# Designing a minibinder against a Nocardia DUF4873 domain-containing protein

Target sequence: MIELPAELVPAPDYSGPAVLDVPGAEVPVRVTLSGHLDPIDGRFHWYGRVTADPGVELPDPGRGQVTLILPDGAAAAGRLQERDPWGNLRIVGLGAPPFASGNR

Starting binder sequence: SMSKREYIEEVIRLAEEFLRDNPGKNEELRELARKVIAFYKEKLETDPEYVETPDPEELLEFMEILKRQ

The two are predicted to dock like this:
């Protein structure tokens, strides 16, 4: 029998509050983000999960580009993807992420 | 060490075990288990990059609930 431990997951590059800026609204959310430099296309790929606070509705996926803004004001363009079984949205982006990656 | 893919495969296995062992009980949890199975099976087959996306806290809670069943 395999005991199912708590998932041992590398720490995300960012986990915390954010604002999801879409046409007509700025939606307060929480995000968990990671990324990597893809050696095949030479671009930084970042991705993560967007969770709404209770009572806050997330926009529909597939509405084109959105902007994700972190508390320090850093922002990056991304795209909303599918919902998971709990209704959280996947977000993906290419190029400079909204979080700092190992540069302090 | 367990890969993220292996972890997702274990999630599917436990959810399927729950559905087999608990017919007609806890219909809300059974429906969630069906969604979890379908979602992650699709991701393992058609979207290998999904495993790089951080897991939701709800997944960890779901697994804890299943362990109590």

All structures and binding effects here, however plausible, are computed rather than measured.

## Mutant 1

Problem: How do E58L and L60I, in binder helix 4, affect the starting design?

Solution: They are predicted to diminish binding. E58 lies against target W86 and hydrogen-bonds to target N88, a bond leucine's side chain cannot make. The binder docks differently, with L58 against target L4 and V9, and the previously unengaged position 60 against target R49 and W86. The start remains the working design.

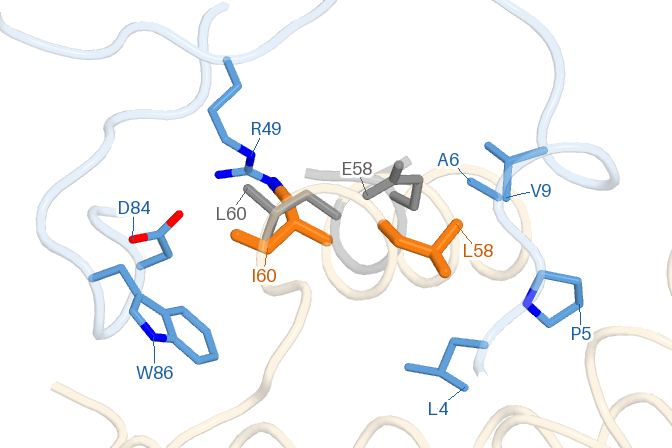
E58L and L60I near target L4, V9, R49 and W86, with the old binder overlaid on the new pose (old side chains gray, new orange, target blue). Dashes in these pictures mark polar contacts in a single prediction; only those that persist from model to model count as bonds in the text.

## Mutant 2

Problem: What follows from Y40N and K43L in helix 2?

Solution: Predicted binding is greatly reduced, and no reliable pose emerges. Y40 grazes target W86, while K43 forms a salt bridge with target E82. Losing the ring, the charge or both could be responsible.

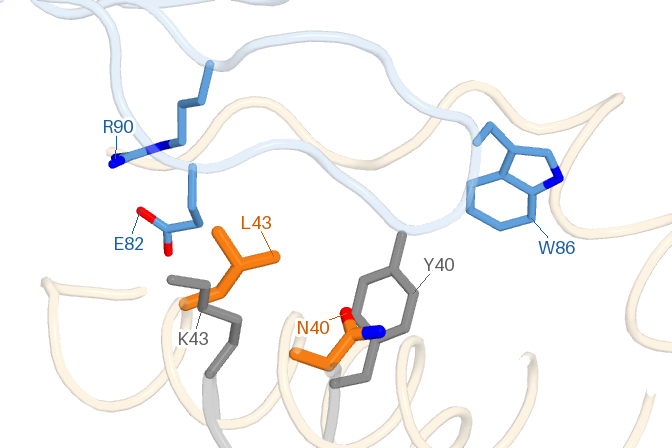
Y40N and K43L near target E82, W86 and R90.

## Mutant 3

Problem: What do L32I and F39L do in helix 2?

Solution: They bring a large predicted loss, leaving the binder's placement uncertain. L32 rests on target W86, and F39 covers target E82, D84 and P85. Both replacements are hydrophobic, so shape may matter here as well as greasiness.

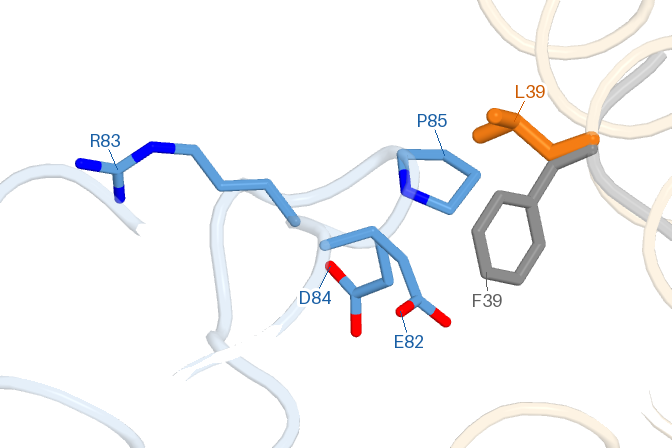
F39L overlaid on the earlier pose, near target E82, R83, D84 and P85.

## Mutant 4

Problem: Does V11A, in helix 1, matter?

Solution: Predicted binding is essentially unchanged. Neither side chain steadily touches the target. The pose shifts, adding a contact between L32 and target P85 while losing others, including Y7 with target L4. V11 is retained.

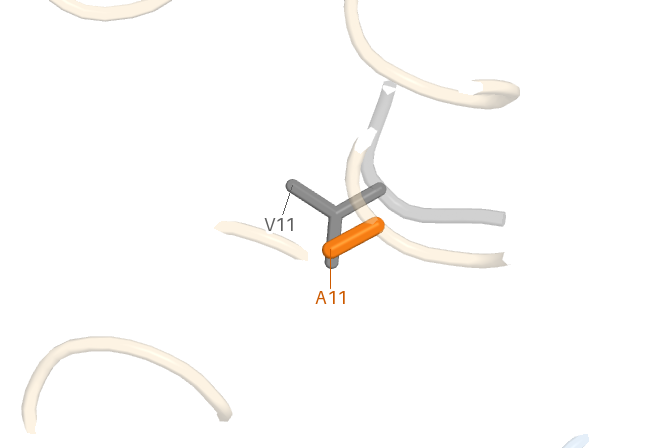
V11A, with no target residue close enough to draw.

## Mutant 5

Problem: How does P54A, in the loop before helix 4, fare with E58F?

Solution: The pair is expected to reduce affinity, and no dependable pose is found. P54 touches target T32, and alanine probably loosens the loop. Phenylalanine cannot supply E58's hydrogen bond to target N88. Either change could contribute.

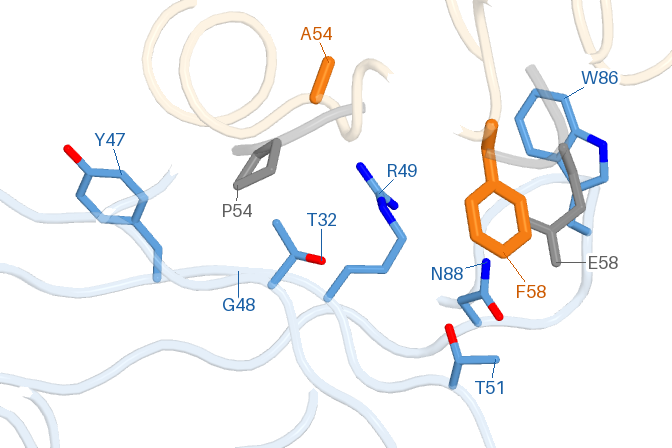
P54A and E58F near target T32, W86 and N88.

## Mutant 6

Problem: What happens with K43N and E58M?

Solution: Predicted binding is reduced, without a trustworthy pose. Asparagine lacks the charge that pairs K43 with target E82, and methionine is a poor hydrogen-bond partner for target N88. The two effects cannot be separated.

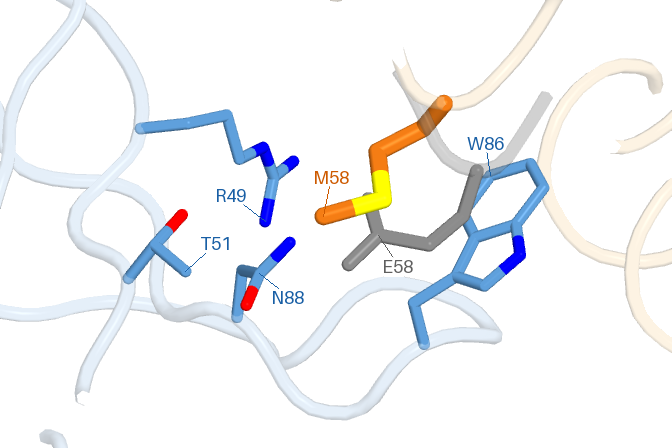
E58M near target R49, W86 and N88.

## Mutant 7

Problem: How does helix 4 respond to P56E and L60G?

Solution: Predicted binding stays about level. P56 sits against target R49 and W86, whereas glutamate only brushes R49. Position 60 has no steady contact either way. New hydrogen bonds, from E49 to target H45 and T53 to target R90, may compensate. Neither mutation is kept.

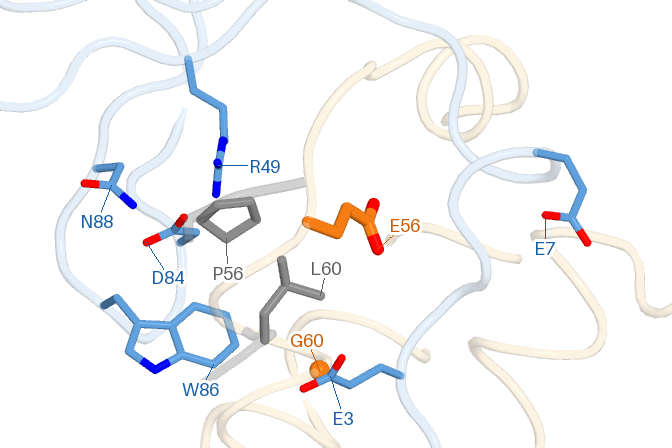
P56E and L60G near target R49 and W86.

## Mutant 8

Problem: What comes of E58P and K67E, both in helix 4?

Solution: They are predicted to boost binding, and this becomes the working design. P58 keeps the contact with target W86 but gives up the hydrogen bond to target N88, so that bond appears dispensable. Proline may suit this early helical turn while laying its ring against tryptophan. E67 reaches target M1, where K67 had no steady partner.

In the shifted pose, Y7 meets target I2 and E49 bonds to target H45, while F39 and K43 leave target E82. Neither mutation can take sole credit.

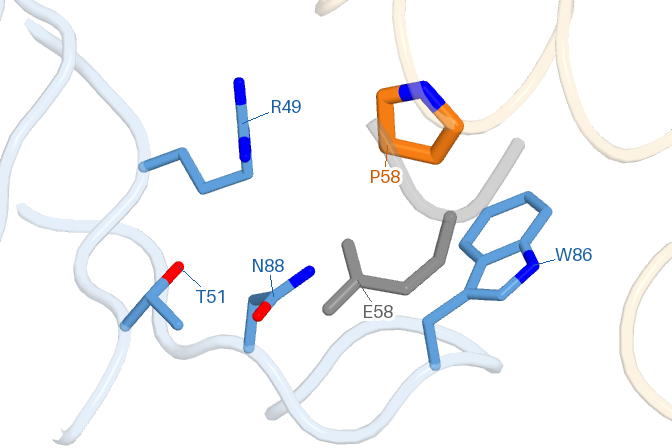
E58P near target R49, W86 and N88.

## Mutant 9

Problem: What does E67L do to the working design?

Solution: The result is a predicted loss, so E67 stays. Glutamate contacts target M1, but leucine only skims target I2. Hydrogen bonds from E49 to target H45 and T53 to target R90 disappear, although K43 regains target E82. This helix end seems to prefer glutamate to a hydrophobic side chain.

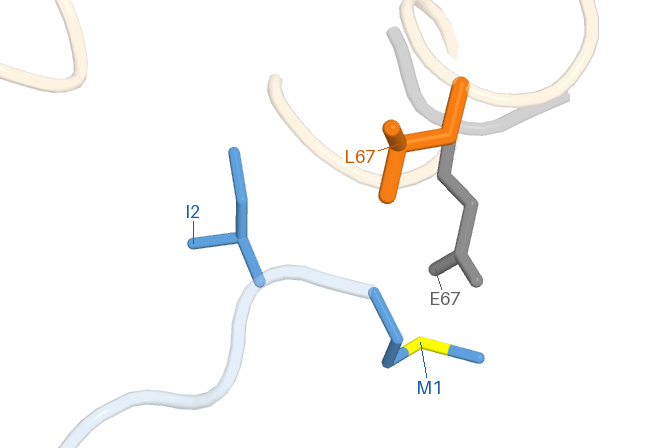
E67L near target M1 and I2.

## Mutant 10

Problem: What is the effect of E42R in helix 2?

Solution: It is expected to enhance affinity and joins the working design. E42 has no steady target contact, whereas arginine forms a salt bridge with target E82. F39 and K43 also return to E82. Reversing the charge probably helps this helix settle against the acidic residue.

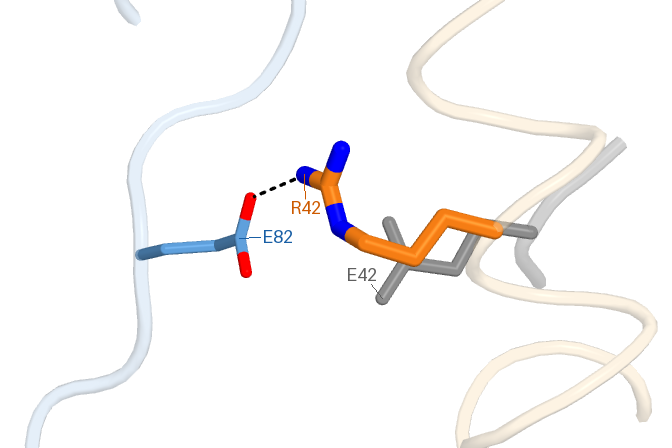
E42R beside target E82.

## Mutant 11

Problem: How do Y40M and R42Q compare with the working design?

Solution: Predicted binding is reduced. Y40 now lies on target P85 and W86, and R42 pairs with target E82. Neither replacement holds a steady contact, and F39 loses E82 too. The lost charge fits the lesson of mutant 10, though the missing ring may also count.

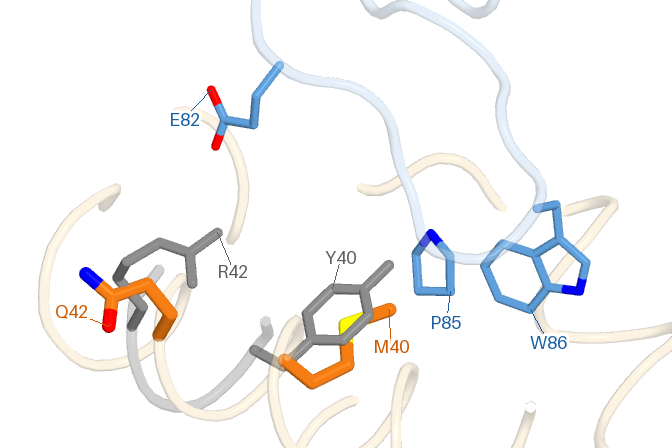
Y40M and R42Q near target E82, P85 and W86.

## Mutant 12

Problem: What results from Y50E, in helix 3, together with P58E?

Solution: They are predicted to diminish binding sharply. Y50 leans on target R90. In a shifted pose, E50 forms a salt bridge with R90 and a hydrogen bond to target H45. E58 recovers target N88 but sits near the like-charged target D84, and R42 loses target E82. The new polar contacts may not repay that repulsion and the broken bridge.

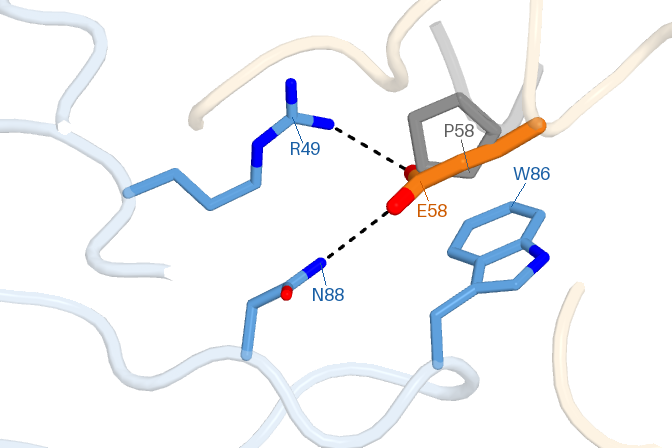
P58E near target R49, W86 and N88, with the old binder overlaid on the new pose.

## Mutant 13

Problem: What about E10M in helix 1 with E57D in helix 4?

Solution: A large predicted loss follows. Position 10 touches target I2 before and after. E57 forms a salt bridge with target R49, which the shorter aspartate scarcely reaches. The pose shifts, and T53 loses its hydrogen bonds to target R90. These changes cannot be pinned on one mutation.

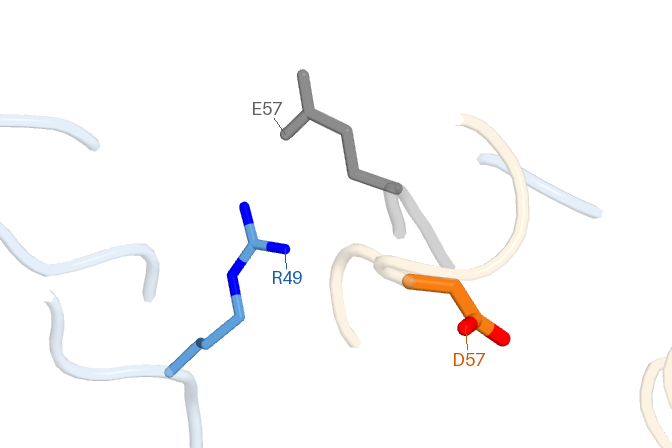
E57D beside target R49.

## Mutant 14

Problem: How do K4Q, in helix 1, and the loop mutation P54V fare?

Solution: Predicted binding is improved, and both enter the working design. Neither old residue has a steady contact by now, and Q4 and V54 only graze target P10 and R90, respectively. The benefit may be indirect: Y7 gains a hydrogen bond to the backbone of target L8, F39 reaches target R83, and P58 meets target R49, although D55 and T53 lose some contacts.

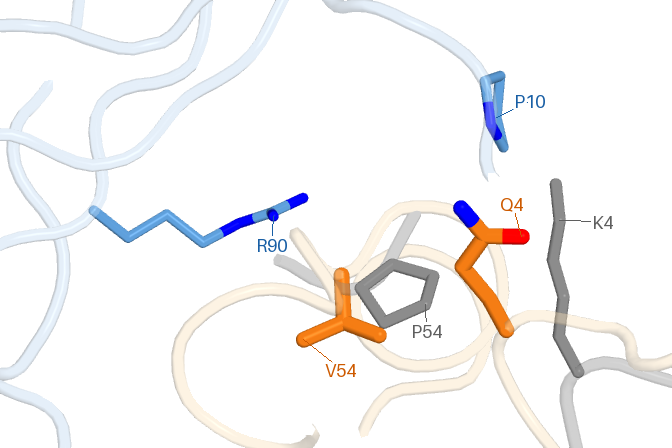
K4Q and P54V near target P10 and R90.

## Mutant 15

Problem: What happens when K43Y is combined with L60W?

Solution: Expected affinity falls steeply, and the pose cannot be assigned with confidence. Tyrosine removes K43's salt bridge with target E82. L60 now rests on target L4, where tryptophan may be too bulky. Either could be the cause.

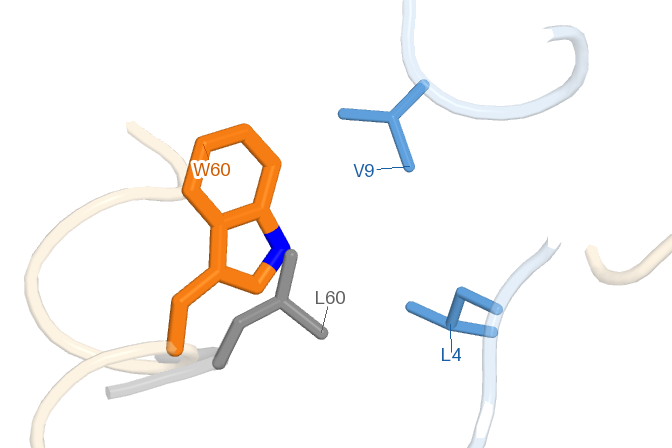
L60W overlaid on the earlier pose, near target L4 and V9.

## Mutant 16

Problem: What is the outcome of E10D and Y50L?

Solution: Predicted binding is much reduced. D10 picks up target I2, where E10 no longer has a steady contact, but L50 loses tyrosine's hold on target R90. As the pose shifts, Y7 loses target L8 and Y40 loses target P85. An aromatic ring may suit arginine's flat, charged group, though position 50 is never changed alone.

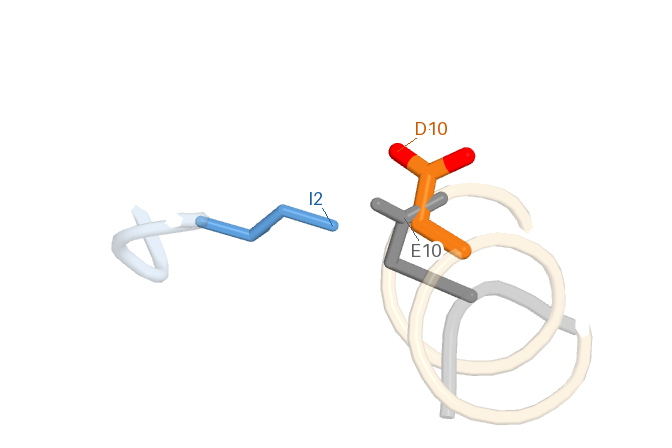
E10D beside target I2.

## Mutant 17

Problem: Does E57Q alter the working design?

Solution: Predicted binding is about the same, and E57 is retained. Glutamine trades the salt bridge with target R49 for a glancing touch, while D55 moves against R49, perhaps compensating. Losing this bridge therefore seems insufficient to explain mutant 13.

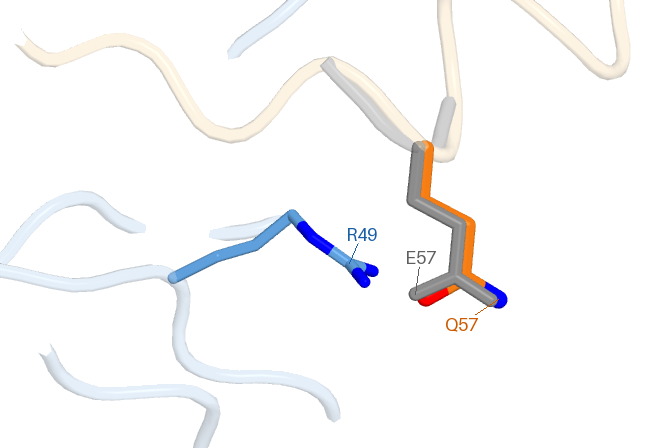
E57Q beside target R49.

## The final design

The best design is mutant 14, carrying K4Q, E42R, P54V, E58P and K67E. Its predicted binding is far better than the start's, and its interface is modelled with confidence.

Final sequence: SMSQREYIEEVIRLAEEFLRDNPGKNEELRELARKVIAFYKRKLETDPEYVETVDPEPLLEFMEILERQ

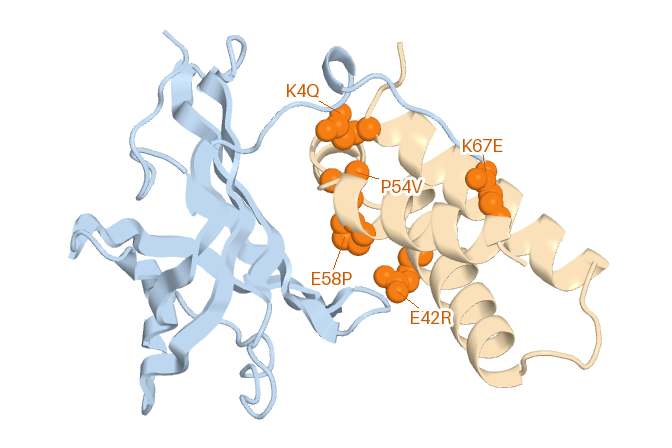
The final complex, with the target pale blue, the binder pale orange and side chains that differ from the start as orange spheres.

## What this target wants

The predictions favor hydrophobic and aromatic cover for the target's P85–W86 loop, supplied by binder L32, V36, F39, Y40, P58 and F62. Beside it, they favor positive charges at binder positions 42 and 43, facing target E82. E42R is the only single mutation with a predicted gain.

Along the target's strands, binder Y50 and T53 engage R90, binder E49 bonds to H45, and binder D55 and E57 pair with R49, though the charge at 57 appears optional. Near the target's N-terminus, binder Y7 supplies a hydrogen bond, and binder P56 and L60 add nonpolar contacts.

The predictions argue against leucine in place of binder E67. More tentatively, because the mutations come in pairs, they disfavor removing the rings at 39, 40 and 50, neutralizing 42 or 43, replacing E10, or putting large hydrophobic side chains at 58 or tryptophan at 60.